# Fitting an antibody to a helix-turn-helix domain

How does an antibody grip a surface where arginines, a lysine and a glutamate lie among aromatic rings? Covering the rings can also strip water from the charges, which then need other partners. Our target is a helix-turn-helix domain protein from Posidoniimonas corsicana.

Target sequence: MQQTTRVLDSCRLPVIHIDTLAEHLRVERRWIINHWLKYDGPAGPCPHWRDGQNTFFHVGDLDEWTHRRCLPENR

Starting antibody Fv: VH: EVQLVESGGGLVQPGGSLRLSCAASGFTLSDYEMHWVRQAPGKGLEWVASIFAFINFIYYADSVKGRFTISADTSKNTAYLQMNSLRAEDTAVYYCARSDVGDEDILGALDYWGQGTLVTVSS VL: DIQMTQSPSSLSASVGDRVTITCRASQSIDDYLAWYQQKPGKAPKLLIYSASSLYSGVPSRFSGSRSGTDFTLTISSLQPEDFATYYCQQDDSLPYTFGQGTKVEIK

Here is the predicted structure of the unmutated complex.
Amino acid sequence: MQQTTRVLDSCRLPVIHIDTLAEHLRVERRWIINHWLKYDGPAGPCPHWRDGQNTFFHVGDLDEWTHRRCLPENR
Amino acid sequence: EVQLVESGGGLVQPGGSLRLSCAASGFTLSDYEMHWVRQAPGKGLEWVASIFAFINFIYYADSVKGRFTISADTSKNTAYLQMNSLRAEDTAVYYCARSDVGDEDILGALDYWGQGTLVTVSS
Amino acid sequence: DIQMTQSPSSLSASVGDRVTITCRASQSIDDYLAWYQQKPGKAPKLLIYSASSLYSGVPSRFSGSRSGTDFTLTISSLQPEDFATYYCQQDDSLPYTFGQGTKVEIK
Repeated sequence: MQQTTRVLDSCRLPVIHIDTLAEHLRVERRWIINHWLKYDGPAGPCPHWRDGQNTFFHVGDLDEWTHRRCLPENR
Repeated sequence: EVQLVESGGGLVQPGGSLRLSCAASGFTLSDYEMHWVRQAPGKGLEWVASIFAFINFIYYADSVKGRFTISADTSKNTAYLQMNSLRAEDTAVYYCARSDVGDEDILGALDYWGQGTLVTVSS
Repeated sequence: DIQMTQSPSSLSASVGDRVTITCRASQSIDDYLAWYQQKPGKAPKLLIYSASSLYSGVPSRFSGSRSGTDFTLTISSLQPEDFATYYCQQDDSLPYTFGQGTKVEIK
């Protein structure tokens, strides 16, 4: 929690840490890993990158991917 | 305590439609991922569809895409499976089940199941 | 899709026997595997989650283990109430998939 907040403050970019995303979605981070990062359907896996043990998403990429994922063919 | 009760099964002709209901009690449905799992007579278990209603995250097995629609009515604490264009191979007992999305250890396991509702697709 | 290959498809055993059932994943699924018990005419019941964690209320004679992509359910001393069909299920990714089942019958 505190570590995640510090990473976000120091970057000050349009990015979100996986723990912050998990809190917003009301899921455990493993749910995001298993359902979004390991997604093997036509939309492809959710764009992300890692820095050590931390996983980040660009907010614009995340928004675009979640929109594509909601299309009927990607369900 | 936690309980899941399916209803809506019955006999239907090929090409017909049915709507299954899964009434949940003892927990808030939108806090969990809800699943439909079916079992053809004498056969094993097949996952069909899931919904996490809080974010409307939905996924289907390839065998049912385009024909089945999973949904939830959080005000009634009930999940649904609308089955259209039914085929003989859809004949099965349909179970609803839930999985935790917020517990790192038990995540994804189907911890509670209903007793099932029989769907028979026959001419 | 991740295929779960379960063996044997059936076995006969006596009360008191040690029973071992195996399940193999077609790719790595880490520890994201569950085991279920199903009796005729009843819904499945969760036994083991995360490959080796015993679900609440399940007797300690049940245990699970993993070696790579091979998973094992063990019943250390079979009891009369354990005659049932057992299924493994991966929860690593959607679509969730089950093994074909193992029927444990009285010898």

Every structure and effect here is computed by modelling and comparing complexes, not measured. Numbering runs sequentially along each chain. Antibody residues are marked heavy or light, and all others belong to the target.

## 1. Heavy 55 and 101

We begin with leucine in place of heavy Ile55 and proline in place of heavy Val101. Both originals touch Trp31, and the valine also meets Val27 and bonds backbone to backbone with Glu28.

The result is a predicted loss. Proline keeps those contacts and leucine adds Leu25, but heavy Leu107 loses its backbone hydrogen bond to Arg30. Perhaps proline strains the CDR-H3 loop.

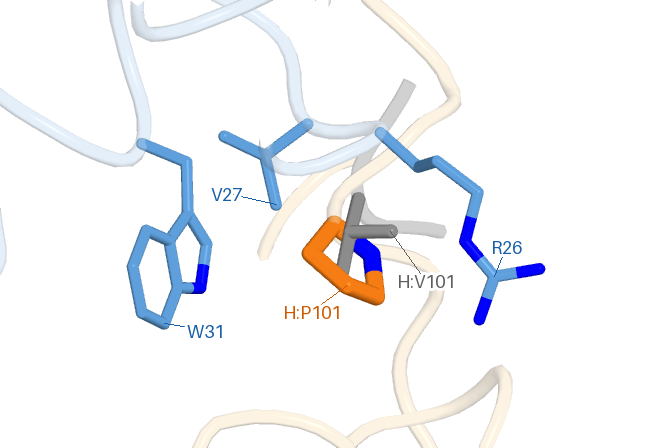
Proline in place of heavy Val101 near Arg26, Val27 and Trp31, with the old side chain gray, the new orange and the target blue. The close-ups each come from a single predicted structure, whose polar contacts are dashed; only those that persist from model to model count as bonds in the text.

## 2. Heavy 57 and 107, light 30

Now take asparagine in place of heavy Phe57, phenylalanine in place of heavy Leu107 and serine in place of light Asp30. Heavy Phe57 covers Trp31, His35, Trp36 and Arg69; heavy Leu107 meets Arg30 and Trp31; light Asp30 has no stable partner.

Again we see a predicted loss. The mutant cannot be placed reliably, so its contacts are unknown. Removing a well-connected aromatic ring is one plausible cause.

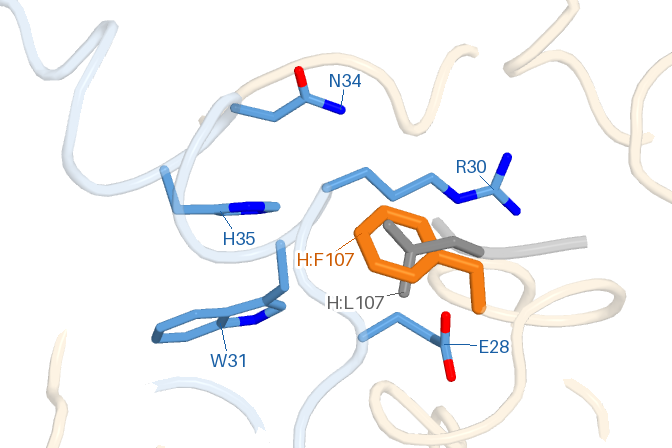
Phenylalanine in place of heavy Leu107, with Glu28, Arg30, Trp31, Asn34 and His35.

## 3. Heavy 102, light 32

Here we have arginine in place of heavy Gly102, which grazes Val27 and Glu28, and aspartate in place of light Tyr32, which rests against Arg30.

This brings a predicted gain and becomes the current lead. The aspartate forms a salt bridge with Arg30 and hydrogen-bonds to Asn34. The arginine bonds to Arg26's backbone despite their like charges. These pairings probably outweigh heavy Leu107's lost backbone bond.

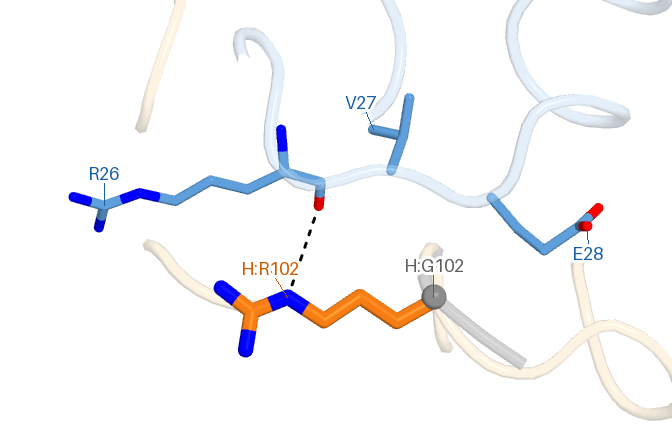
Arginine in place of heavy Gly102, with Arg26, Val27 and Glu28.

## 4. Heavy 55 and 107

Consider leucine in place of heavy Ile55, now touching Leu25 and Trp31, and methionine in place of heavy Leu107, beside Arg30 and Trp31.

A predicted loss follows. Both keep their neighbors, and the backbone bond to Arg30 even returns, so the contacts do not explain it.

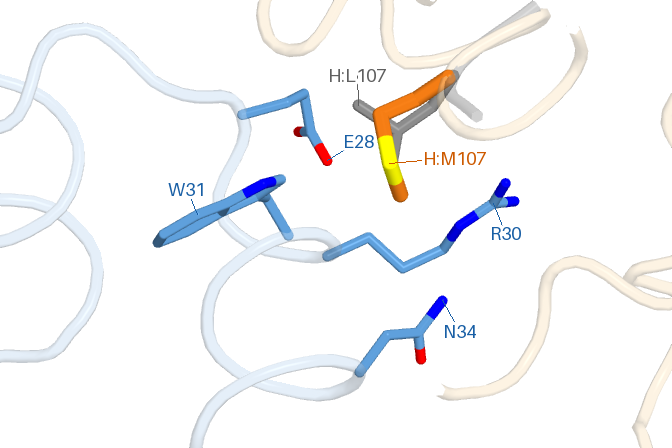
Methionine in place of heavy Leu107, with Glu28, Arg30, Trp31 and Asn34.

## 5. Heavy 33 and 107

This mutant has serine in place of heavy Glu33, which brushes Trp31 and His35, and proline in place of heavy Leu107, against Arg30 and Trp31.

The predicted loss is large. Serine finds no lasting partner, proline keeps both neighbors, and heavy Tyr59 leaves Arg69. Such modest changes hardly account for it, though proline may restrict the loop.

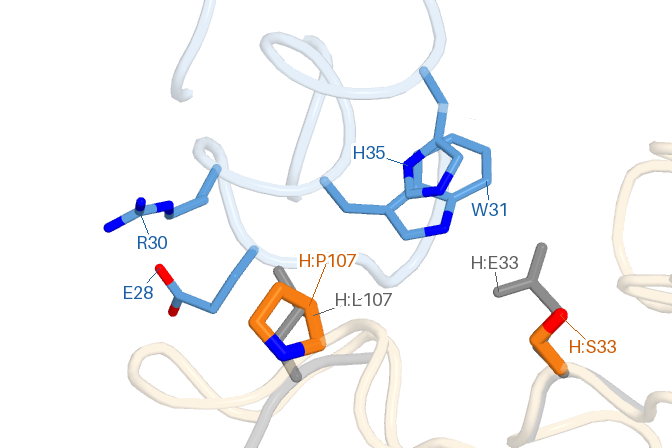
Proline in place of heavy Leu107 and serine in place of heavy Glu33, with Glu28, Arg30, Trp31 and His35.

## 6. Heavy 105 and 107

Next come glycine in place of heavy Asp105, which skims Arg30, and serine in place of heavy Leu107, still against Arg30 and Trp31.

We get a predicted gain, and both mutations join the current lead. Both backbones hydrogen-bond to Glu28 and Arg30, as does serine's hydroxyl, and light Asp91 gains a salt bridge with Arg30. Smaller residues likely let the loop approach these helix-end charges, while removing an acid may ease repulsion from Glu28.

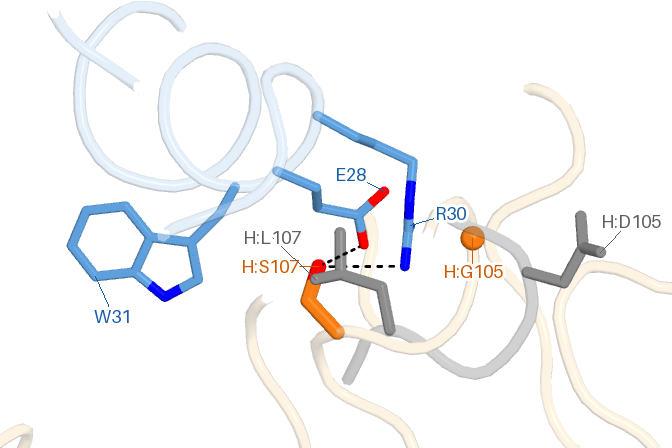
Serine in place of heavy Leu107 and glycine in place of heavy Asp105, with Glu28, Arg30 and Trp31.

## 7. Heavy 105, light 94

Try leucine in place of heavy Gly105, bonded to Glu28 and Arg30, and alanine in place of light Leu94, which lies against His35.

A large predicted loss results. Position 105 forfeits its backbone bonds, and alanine has no consistent contact. Bulk probably obstructs the heavy loop, while the light chain gives up useful packing.

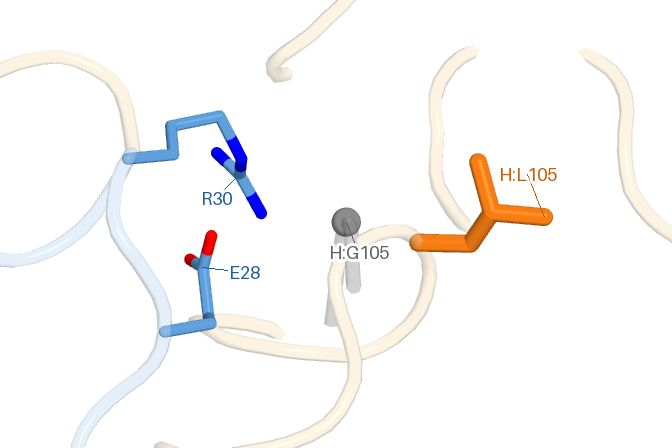
Leucine in place of heavy Gly105, with Glu28 and Arg30.

## 8. Heavy 107, light 96

Aspartate in place of heavy Ser107 accompanies phenylalanine in place of light Tyr96. The serine hydrogen-bonds to Glu28 and Arg30, the tyrosine to His35.

Together they give a predicted loss. All those bonds disappear, and aspartate puts negative charge beside Glu28. Both repulsion and the missing hydroxyls may contribute.

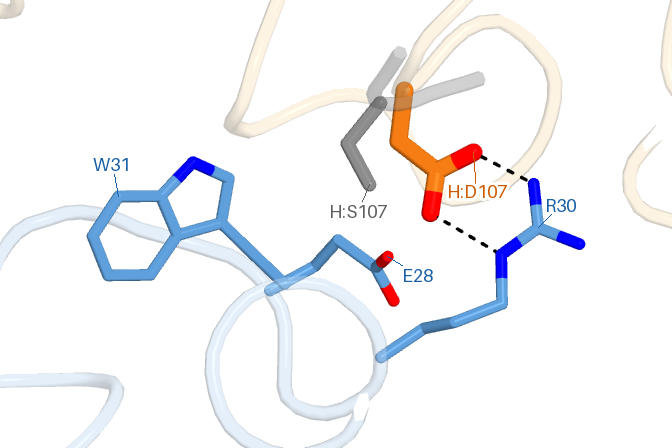
Aspartate in place of heavy Ser107, with Glu28, Arg30 and Trp31.

## 9. Heavy 58 and 107

We put proline in place of heavy Ile58, which touches Arg75 and bonds through its backbone to Arg69, and threonine in place of heavy Ser107, the partner of Glu28 and Arg30.

The outcome is a predicted loss. Proline drops Arg75. Threonine still bonds to Glu28 but not Arg30, and heavy Gly105 loses its bonds. Even an extra methyl may crowd this spot.

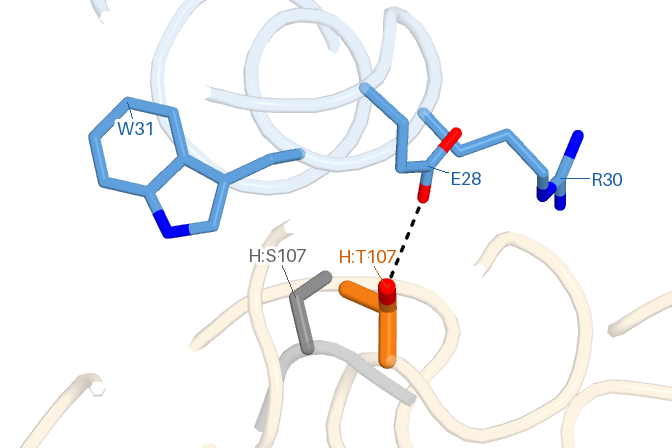
Threonine in place of heavy Ser107, with Glu28, Arg30 and Trp31.

## 10. Heavy 57, light 92

Now we have tyrosine in place of heavy Phe57, currently among Trp36, Trp65, Thr66, Arg69 and Cys70, and glutamate in place of light Asp92, which pairs with Lys38.

This is a predicted loss. Tyrosine hydrogen-bonds to Arg69 but shifts toward Trp31 and His35; glutamate keeps the salt bridge without the packing. The largely nonpolar pocket may not accept a hydroxyl.

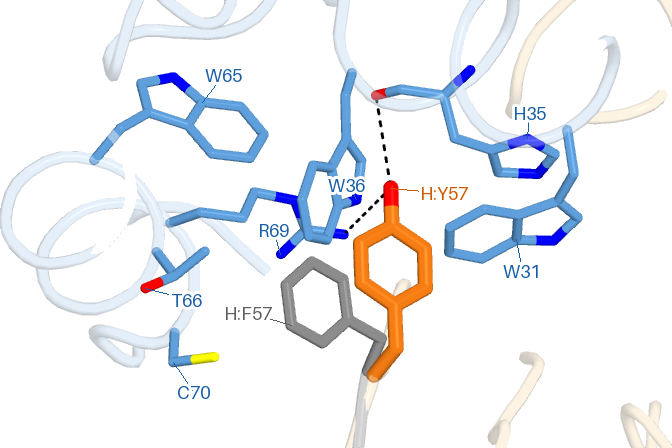
Tyrosine in place of heavy Phe57, with Trp31, His35, Trp36, Trp65, Thr66, Arg69 and Cys70.

## 11. Heavy 52, light 91 and 96

This mutant combines methionine in place of heavy Phe52, glutamate in place of light Asp91 and phenylalanine in place of light Tyr96. The originals meet, respectively, Val27 and Trp31, Arg30 and Asn34, and His35.

The combination yields a predicted loss. Glutamate keeps the Arg30 bridge, but methionine makes only glancing contact and the His35 bond goes. The heavy ring and the light hydroxyl may both matter.

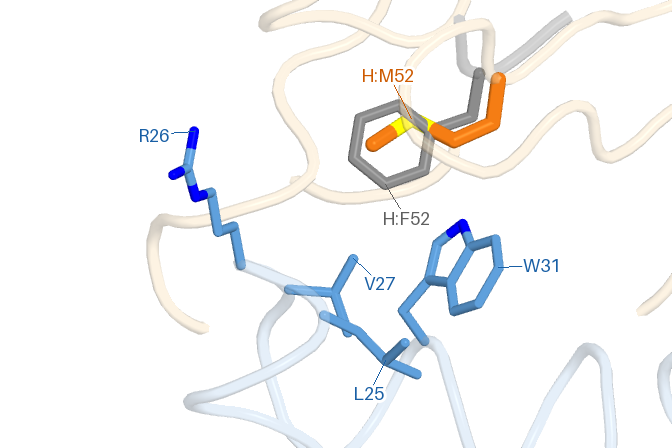
Methionine in place of heavy Phe52, with Leu25, Arg26, Val27 and Trp31.

## 12. Light 91 and 92

What about asparagine in place of both light Asp91 and light Asp92, which form salt bridges with Arg30 and Lys38?

The answer is a predicted loss. Both bridges vanish, along with heavy Gly105's backbone bonds. Since shape hardly changes, the missing charge is the likely cause.

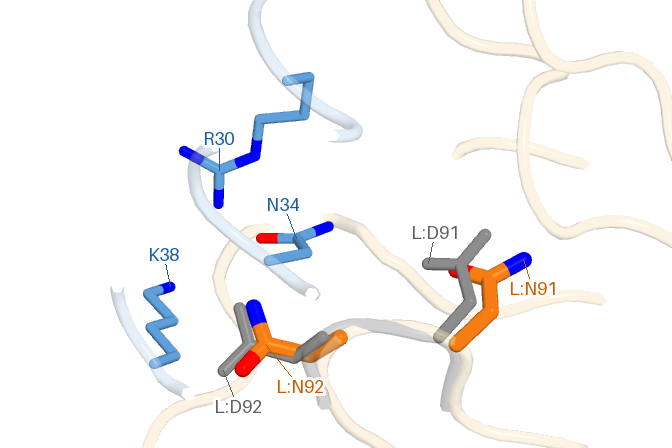
Asparagines in place of light Asp91 and light Asp92, with Arg30, Asn34 and Lys38.

## 13. Heavy 33 and 102

Take glutamine in place of heavy Glu33, loosely near Trp31 and His35, and serine in place of heavy Arg102, which lies along Arg26.

Here comes a predicted loss. Glutamine hydrogen-bonds to Trp31, but serine only grazes Arg26, suggesting that reach helps at position 102.

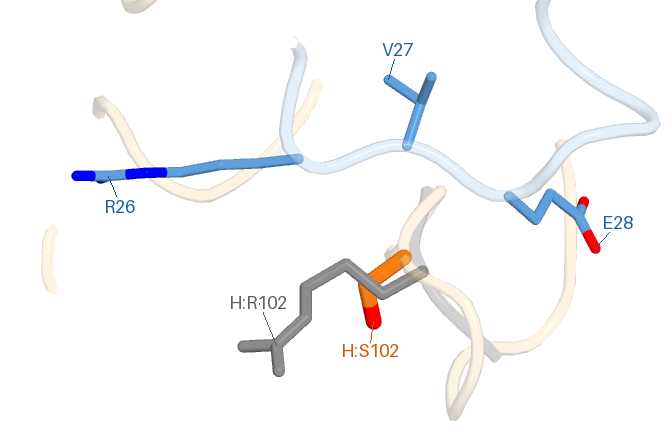
Serine in place of heavy Arg102, with Arg26, Val27 and Glu28.

## 14. Heavy 104, light 30 and 96

We put glycine in place of heavy Glu104, threonine in place of light Asp30 and histidine in place of light Tyr96. The glutamate brushes Glu28, the aspartate now pairs with Lys38, and the tyrosine bonds to His35.

The mutant shows a predicted loss. Glycine makes no regular contact, and the salt bridge and His35 bond both disappear, plausibly explaining the decline.

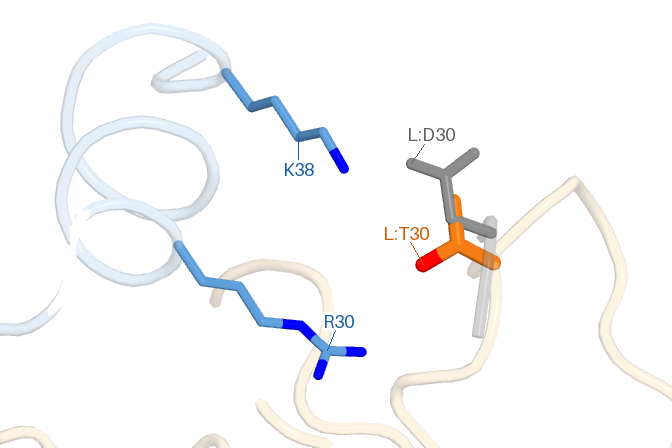
Threonine in place of light Asp30, with Arg30 and Lys38.

## 15. Heavy 52, light 93 and 94

Consider tyrosine in place of heavy Phe52, with isoleucine in place of both light Ser93 and light Leu94. The phenylalanine touches Val27 and Trp31, the serine skims Asn34 and Lys38, and the leucine meets His35.

These deliver a predicted gain and are kept. Tyrosine leaves Trp31 but hydrogen-bonds to the backbone of Leu25 and Arg26. Light Ile93 rests against Lys38, and light Ile94 holds His35. Both the bonds and the added packing probably help.

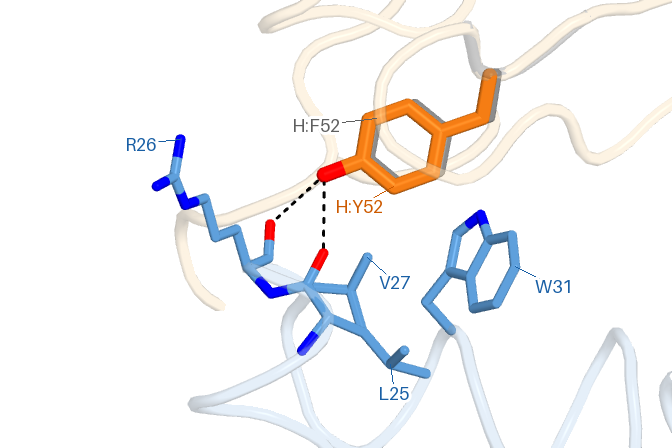
Tyrosine in place of heavy Phe52, with Leu25, Arg26, Val27 and Trp31.

That mutant is the best overall, a large predicted gain over the start with a confidently modelled interface. It carries heavy Tyr52, Arg102, Gly105 and Ser107, and light Asp32, Ile93 and Ile94.

Final antibody: VH: EVQLVESGGGLVQPGGSLRLSCAASGFTLSDYEMHWVRQAPGKGLEWVASIYAFINFIYYADSVKGRFTISADTSKNTAYLQMNSLRAEDTAVYYCARSDVRDEGISGALDYWGQGTLVTVSS VL: DIQMTQSPSSLSASVGDRVTITCRASQSIDDDLAWYQQKPGKAPKLLIYSASSLYSGVPSRFSGSRSGTDFTLTISSLQPEDFATYYCQQDDIIPYTFGQGTKVEIK

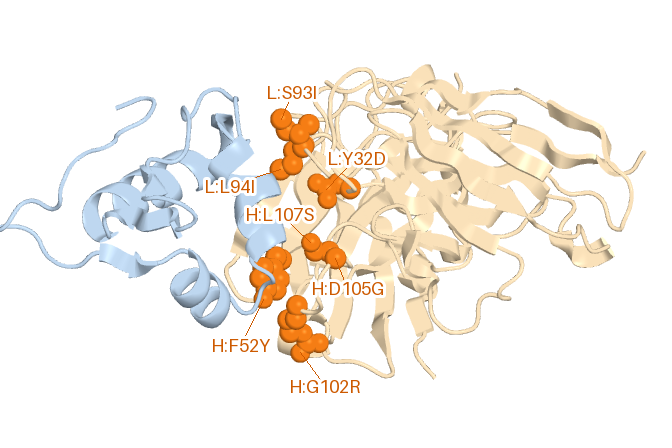
The final complex, with the target pale blue, the antibody pale orange and changed side chains as orange spheres.

So what does this target want? Mutations always come together, so individual credit is uncertain. The predictions favor acids facing Arg30 and Lys38, at light 30, 32, 91 and 92. Beside Glu28 and Arg30, they favor close hydrogen bonding from heavy Gly105 and Ser107. They favor tyrosine hydroxyls at heavy 52 and light 96, a long side chain at heavy 102, phenylalanine at heavy 57 against Trp31, His35 and Trp36, and branched nonpolar residues at light 93 and 94. They disfavor bulk at heavy 105 and 107, acid at heavy 107, proline at the heavy positions tried, and neutralizing the light chain's acids.